# Substitutions in a nanobody against Sll0864

The target is the Sll0864 protein of Synechocystis.

Target sequence: MVQLSLSQVHQDQIYRHGERCYPEECCGLLLGKILIGENGHRHWQVVEVQPTENCWGDVEEFQQNNHQGNKLHYFAIDPKVLLSAQKDCRQKGLSIIGIFHSHPHGQPIPSEFDRAIAWPEYIYLIASGENGRFNTSRSWYLNEAGNFMEVDSTLLL

Starting nanobody, numbered sequentially: EVQLVESGGGVVQPGGSLRLSCAASGFDISLSVMYWYRQAAGIERELIAYINLLGDTRYVDSVKGRFTISRDNSENTMYLQMNSLRAEDTGLYYCARGRFGVGAPARNEKFISHWGQGTLVTVSS

Predicted starting complex, target first:
């Protein structure tokens, strides 16, 4: 059993960030704790949401190899931001437990790109929006076979 | 200019150990996902291990518990410690740099931006 918990404040932060980035994909980090039971069941507990800038196309490497891609359909997080967040997490007794991004014009379902770049053991929360509004999200993790499985989400008050 | 240079390959008996090195220049390995691949004769190159920029490591089943990937950011160098070597471990070992700062293990070589030249490991009695 795999479960995610986050608060309404966290969800609002994600949706607001998606609205600020519209029509481009937004992205950011989920910071928190992973609780592992006796049977290897996992509970991802979000403690903090850290919105980040979508840097797709700003890194020379991406630009050279994906001339047709853009921030409307792709996202990237600056490696330096990831490392800084990891250091901050250690000071707070947290860890990076997941990544969120948005599909401004699509369903909250992972694309082949999302699957290709996903790391095992991390939650991938996808927010869905239309016409600049976001009201739906679904969360996913990559199993050992390399397929995304949906996570049972619990919204805390 | 980005370069990756492997070393440490050689001939070893079954059950022996080797430590491979991948010296990087032209980029900071602490900001990249780094990979070890191997290629046996007549077979496509296969991913065997990676270490992402956050320090997470992953291994294919055939090497779990025997191989350990690590890096020394101050030397800009990645390592592969190979213990309990077997005949089927024989092959050309490559280090590689991933294209994305956040991303999945490169199961498809299209997500590799740079390759080393390879270092040969031969396990024979």
């Amino acid at each position: 059993m795999v479960q995610l918990s986050l608060s309404q404040v966290h969800q609002d932060q994600i949706y607001r960030h998606g609205e600020r980035c519209y029509p481009e994909e937004c992205c950011g980090l989920l910071l928190g704790k992973i609780l592992i039971g006796e049977n290897g069941h996992r509970h991802w507990q979000v403690v903090e949401v850290q919105p980040t800038e979508n840097c797709w196309g700003d890194v020379e490497e991406f630009q050279q190899n994906n001339h047709q891609g853009n921030k409307l359909h792709y996202f990237a997080i600056d490696p330096k931001v990831l490392l800084s967040a990891q250091k901050d997490c250690r000071q707070k007794g947290l860890s990076i437990i997941g990544i969120f991004h948005s599909h401004p014009h699509g369903q909250p379902i992972p694309s082949e790109f999302d699957r290709a770049i996903a790391w095992p053991e991390y939650i991938y929360l996808i927010a869905s929006g239309e016409n600049g509004r976001f009201n739906t999200s679904r969360s996913w993790y990559l199993n050992e076979a390399g397929n995304f499985m949906e996570v049972d989400s619990t919204l805390l008050l | 200019e980005v370069q990756l240079v492997e070393s440490g390959g050689g001939v070893v008996q079954p059950g022996g150990s080797l430590r491979l090195s991948c010296a990087a220049s032209g980029f900071d390995i602490s900001l990249s996902v780094m990979y070890w691949y191997r290629q046996a004769a007549g077979i496509e190159r296969e991913l065997i291990a990676y270490i992402n920029l956050l320090g997470d490591t992953r291994y294919v089943d055939s090497v779990k518990g025997r191989f350990t990937i690590s890096r020394d950011n101050s030397e800009n160098t990645m390592y592969l410690q190979m213990n309990s070597l077997r005949a089927e471990d024989t092959g050309l070992y490559y280090c590689a740099r991933g294209r994305f700062g956040v991303g999945a293990p490169a199961r498809n070589e299209k997500f590799i931006s740079h390759w080393g030249q390879g270092t040969l490991v031969t396990v024979s009695s």

All structures and binding changes here are computed predictions, not laboratory measurements.

## 1. p.Leu54Thr + p.Arg58Tyr

As modelled, the binder with p.Leu54Thr + p.Arg58Tyr should bind far less avidly than the starting design. In the original CDR2 loop, Leu54 rests against target Gln86, Ile96 and Trp119, while binder Arg58 meets target Pro120. The variant cannot be placed reliably. Small, polar threonine may fill the leucine's site poorly, but either substitution could be responsible.

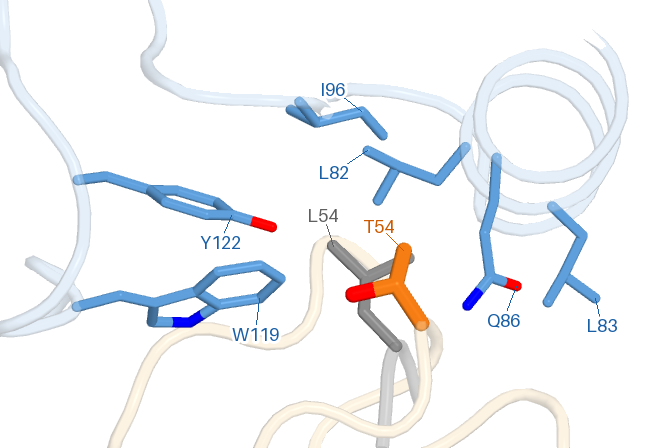
Position 54 in p.Leu54Thr, with the old side chain gray, the new one orange, and target residues including Gln86, Ile96 and Trp119 blue. In every panel, a dashed line is a polar contact in that particular model; a bond that most other predictions lack is treated as absent in the text.

## 2. p.Asp56Glu + p.Ala104Gly

The pair p.Asp56Glu + p.Ala104Gly is expected to make little difference to binding. The longer Glu56 keeps aspartate's hydrogen bond to target Tyr122, adds one to Trp119 and lies against both rings. However, binder Gly104 loses alanine's contacts with target Ala118, and binder Leu53 and Leu54 part from target Trp119. Gains and losses may cancel, and the starting design stays.

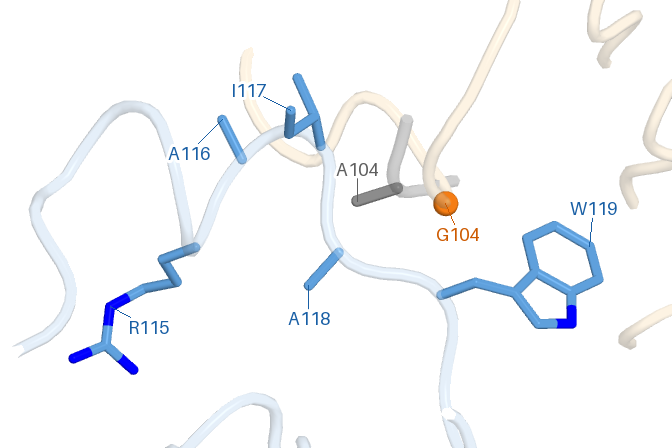
The p.Ala104Gly site beside target Ile117, Ala118 and Trp119.

## 3. p.Arg99Asn + p.Gly103Phe + p.Ala104Met + p.Pro105Ile

These CDR3 substitutions versus the starting design: predicted to be about equivalent. The binder shifts, its Phe103 reaching target Leu82, Ile96, Ile99, Trp119 and Tyr122, and its Met104 reaching Ala76, Phe113 and Ile117. Binder Ile105 takes over backbone hydrogen bonding to target Ile117, while binder Asn99 loses arginine's hold on target Glu61. The added hydrophobic contact comes with no net gain, and nothing is kept.

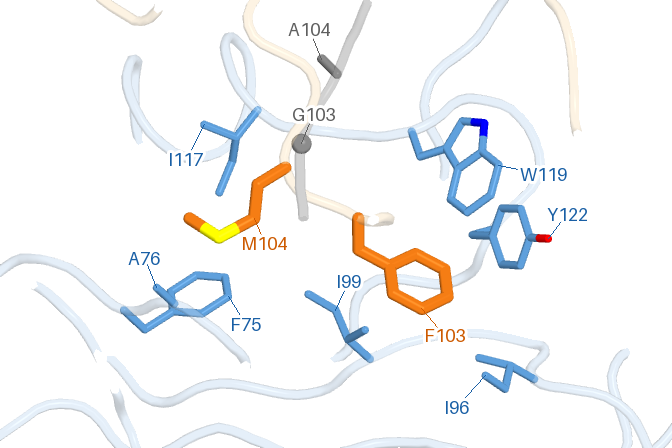
Substitutions p.Gly103Phe + p.Ala104Met among target Ala76, Ile96, Ile99, Ile117 and Trp119.

## 4. p.Leu54His

According to the structural model, p.Leu54His greatly decreases binding. No dependable pose emerges, but this single substitution shows that binder Leu54 matters. Its site beside target Ile96 and Trp119 presumably suits an aliphatic side chain better than a polar ring.

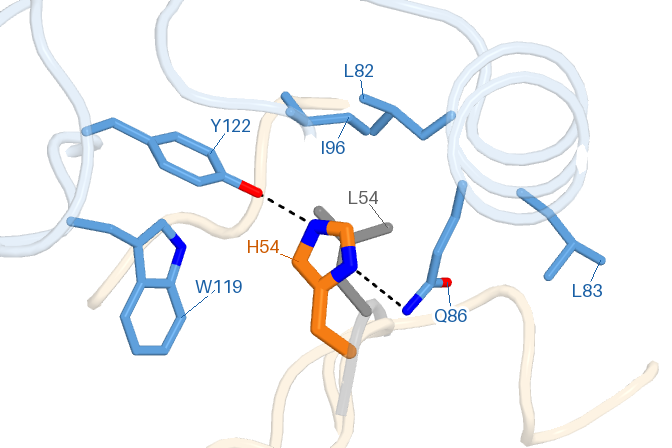
The p.Leu54His site with target Gln86, Ile96 and Trp119.

## 5. p.Leu54His + p.Arg99Lys

The binder with p.Leu54His + p.Arg99Lys is expected to bind far less avidly than the starting design. Its placement is again uncertain. His54 alone can account for the loss, and lysine at binder position 99, which preserves the positive charge, offers no rescue.

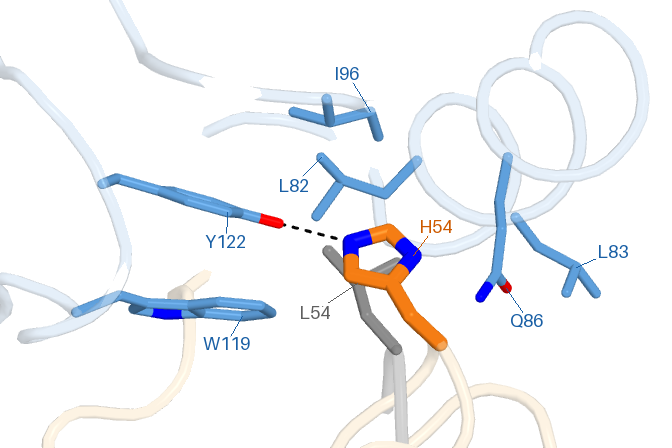
Substitution p.Leu54His near target Leu82, Leu83 and Gln86.

## 6. p.Ala104Gly

Alone, p.Ala104Gly leaves predicted binding about the same. Glycine keeps the backbone hydrogen bond to target Ile117 but gives up both bonding and packing with Ala118. Those Ala118 contacts therefore seem dispensable. The starting design remains the best design so far.

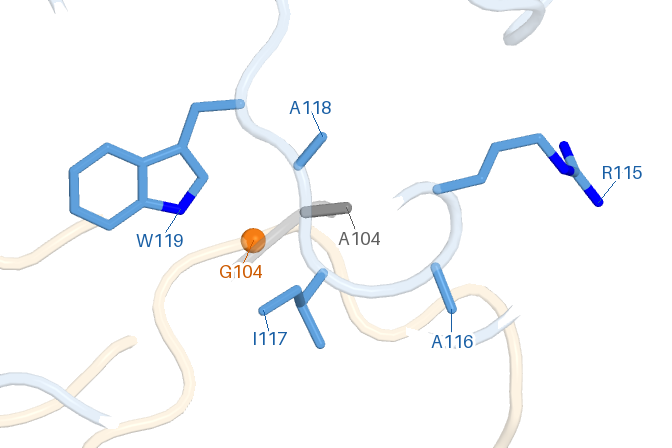
The p.Ala104Gly site along target Ala116, Ile117 and Ala118.

## 7. p.Asn52Ile + p.Gly98Lys + p.Arg99Phe + p.Phe100Leu

This variant versus the best design so far: predicted to be much weaker. Originally, binder Asn52 touches target Trp119, binder Arg99 meets target Glu61 and Asn65, and binder Phe100 sits among target Trp56, Phe62, Phe113 and Ile117. Losing that aromatic packing is a plausible cost, but with several changes and no trustworthy pose, the cause stays open.

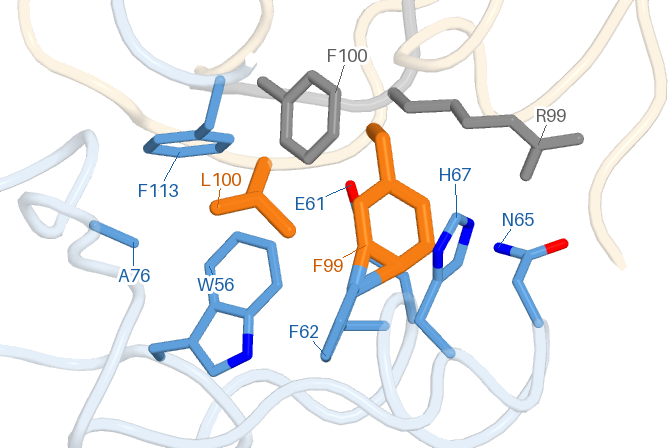
Substitutions p.Arg99Phe + p.Phe100Leu with target Trp56, Glu61, Phe62 and Phe113.

## 8. p.Asn52Tyr + p.Phe100Trp

According to the model, p.Asn52Tyr + p.Phe100Trp sharply decreases binding. The new contacts cannot be assigned with confidence. Both side chains grow, so crowding is possible, either beside target Trp119 or near target Trp56 and Phe62.

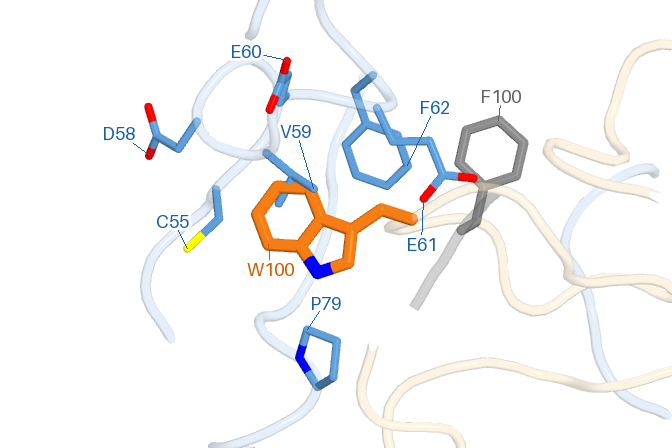
Substitution p.Phe100Trp, laid onto the earlier design's pose, near target Glu61, Phe62 and Pro79.

## 9. p.Ser32Tyr + p.Asp56Glu + p.Val102Leu + p.Ala104Gly

As modelled, the binder with these substitutions should bind more avidly than the starting design, and it becomes the best design so far. Where binder Val102 reaches only target Leu82, leucine also reaches Ile99 and Tyr122. Binder Glu56 again engages target Trp119 and Tyr122, while binder Tyr32 makes no lasting contact.

Because p.Asp56Glu + p.Ala104Gly is neutral in variant 2, better hydrophobic filling by Leu102 is a reasonable inference. An indirect contribution from Tyr32 cannot be excluded.

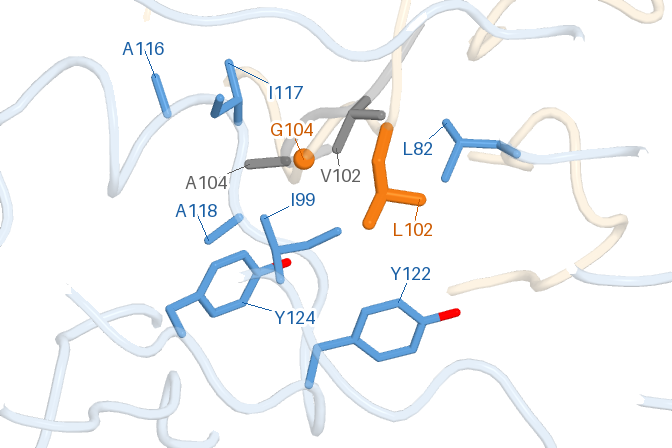
Substitutions p.Val102Leu + p.Ala104Gly with target Leu82, Ile99, Ile117 and Tyr122.

## 10. p.Glu109Leu

Adding p.Glu109Leu is predicted to improve binding, and it is carried forward. Neither side chain at this CDR3 position steadily touches the target. Elsewhere, binder Phe100 regains target Phe62, the backbone bond of binder Gly104 moves from target Ile117 to Ala116, and binder Glu56 loses its hydrogen bond to target Trp119. Replacing the charge may reshape the loop, but the contacts give no direct explanation.

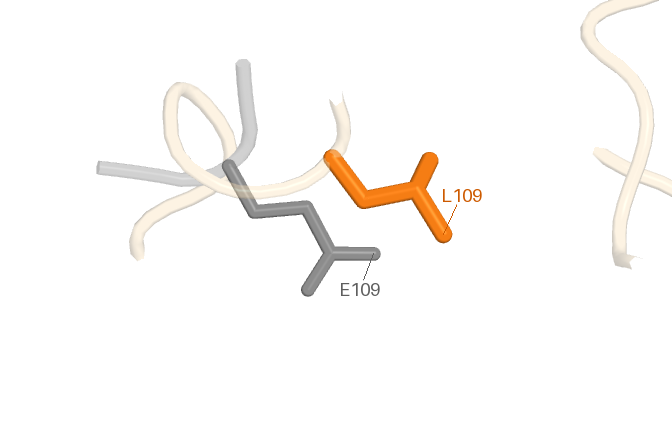
The p.Glu109Leu site, with no target residue close enough to draw.

## 11. p.Asn52Asp + p.Gly104Arg

The pair p.Asn52Asp + p.Gly104Arg versus variant 10: much weaker in the prediction. No convincing pose is found. Aspartate puts a charge where neutral Asn52 meets target Trp119, and arginine adds bulk and charge where Gly104 bonds to the backbone of target Ala116. Either could be costly at such close quarters.

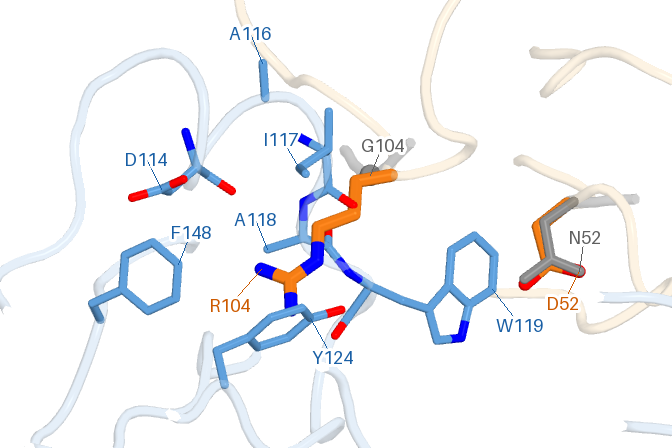
Substitutions p.Asn52Asp + p.Gly104Arg, laid onto the earlier design's pose, near target Ala116, Ile117 and Trp119.

## 12. p.Ile29Phe + p.Val33Ala

According to the model, p.Ile29Phe + p.Val33Ala increases binding, and both substitutions are kept. Neither CDR1 position holds a target contact before or after. Binder Leu31 now meets target Lys80 and binder Leu102 meets target Tyr122, although binder Gly104 loses its bond to target Ala116. Repacking within the nanobody may present its loops more favorably.

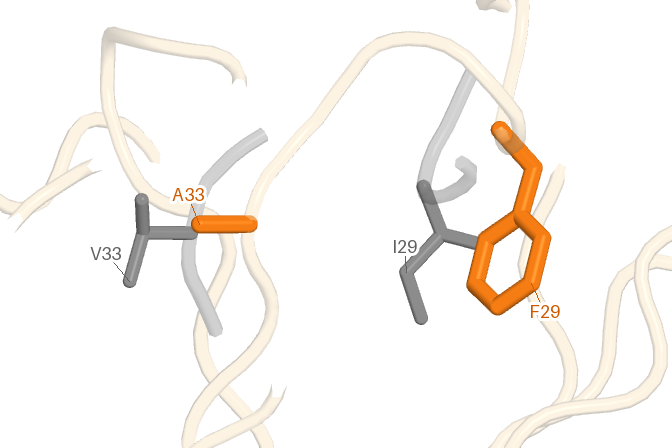
The p.Ile29Phe + p.Val33Ala sites, with no target residue near enough to show.

## 13. p.Leu102Trp

The binder with p.Leu102Trp is expected to bind far less avidly than variant 12, the best design so far. Tryptophan keeps target Leu82 and Tyr122 and adds Ile99 and Trp119, but binder Leu54 loses target Leu82. The large ring may overfill the site and disturb neighboring packing. Touching more residues need not mean fitting better.

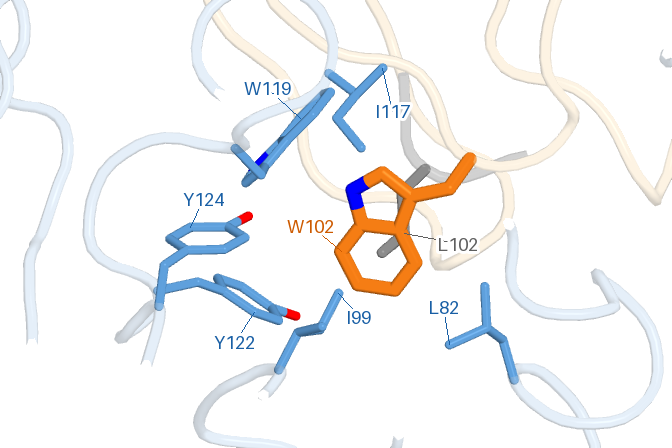
Substitution p.Leu102Trp among target Leu82, Ile99, Trp119 and Tyr122.

## 14. p.Leu31Asn + p.Tyr50Lys + p.Thr57Leu + p.Gly103Asn

This combination is predicted to impair binding severely. Binder Asn31 keeps target Pro79 but loses Lys80, and binder Lys50 replaces an aromatic ring against target Trp119. Binder positions 57 and 103 have marginal contact at most. The pose moves, and binder Phe100 trades target Ile117 for Pro79. Making two packing residues more polar may explain the loss, though neither change is isolated.

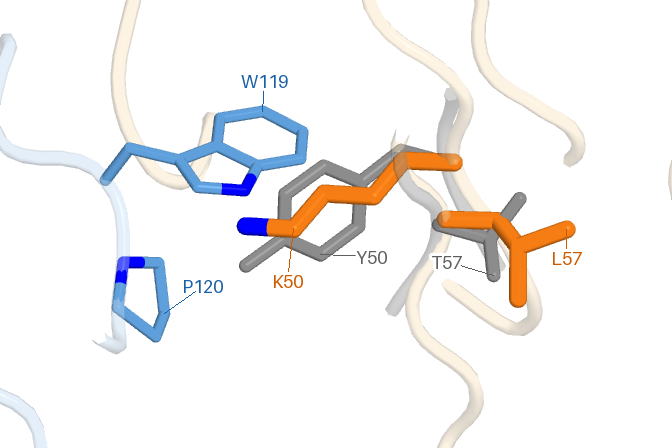
Substitutions p.Tyr50Lys + p.Thr57Leu beside target Trp119 and Pro120.

## 15. p.Phe100Arg + p.Gly104Glu

The pair p.Phe100Arg + p.Gly104Glu versus the best design so far: expected to be weaker. Binder Phe100 nestles against target Trp56, Phe62 and Ile117, whereas arginine meets only Pro79. Binder Glu104, like the glycine, merely grazes the target. Binder Leu102 and Pro105 also lose target Leu82 and Leu142, respectively. Vacating the aromatic patch is the likelier cause.

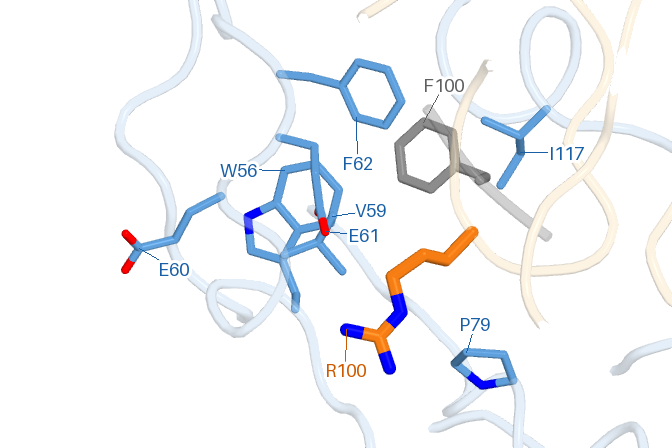
Substitution p.Phe100Arg with target Trp56, Phe62, Pro79 and Ile117.

## 16. p.Phe29Ile + p.Asn108Asp

According to the model, p.Phe29Ile + p.Asn108Asp decreases binding. Neither binder position has a steady target partner, so contacts do not explain the result. The reversal at 29 fits a structural role for phenylalanine, but the new charge at 108 could equally matter.

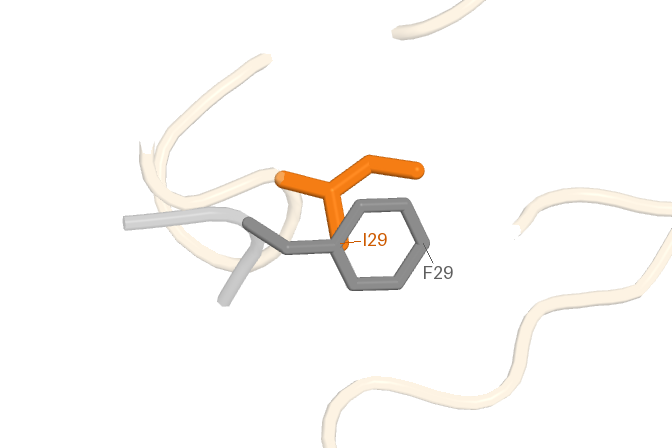
The p.Phe29Ile site, with no target residue within drawing range.

## What the predictions favor

The best design overall is variant 12, predicted to bind far better than the start, with a confidently modelled interface. It carries p.Ile29Phe + p.Ser32Tyr + p.Val33Ala + p.Asp56Glu + p.Val102Leu + p.Ala104Gly + p.Glu109Leu.

Final sequence: EVQLVESGGGVVQPGGSLRLSCAASGFDFSLYAMYWYRQAAGIERELIAYINLLGETRYVDSVKGRFTISRDNSENTMYLQMNSLRAEDTGLYYCARGRFGLGGPARNLKFISHWGQGTLVTVSS

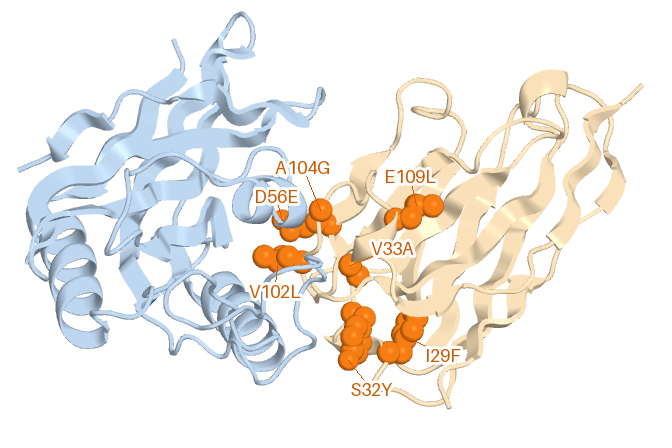
The final complex, with the target pale blue, the binder pale orange and side chains that differ from the start as orange spheres.

The predictions favor hydrophobic side chains of well-matched size. Binder leucines 31, 53 and 54 cover the target's helical surface from Pro79 to Gln86. Binder Phe100 suits the patch of target Trp56, Phe62 and Ile117, and a medium aliphatic residue at binder position 102 fits against target Leu82 and Tyr122.

Around target Trp119, the favored binder places aromatic Tyr50, small neutral Asn52, Glu56 and Arg58. Salt bridges join binder Arg58 and Lys64 to target Glu121 and Glu144, respectively, though their value is untested. Binder positions outside the interface also count: Leu109, and Phe29 with Ala33, improve predicted binding.

The clearest things to avoid in the binder are histidine at 54 and tryptophan at 102. Every variant that replaces Asn52 or Phe100 also fares worse, although always alongside other substitutions.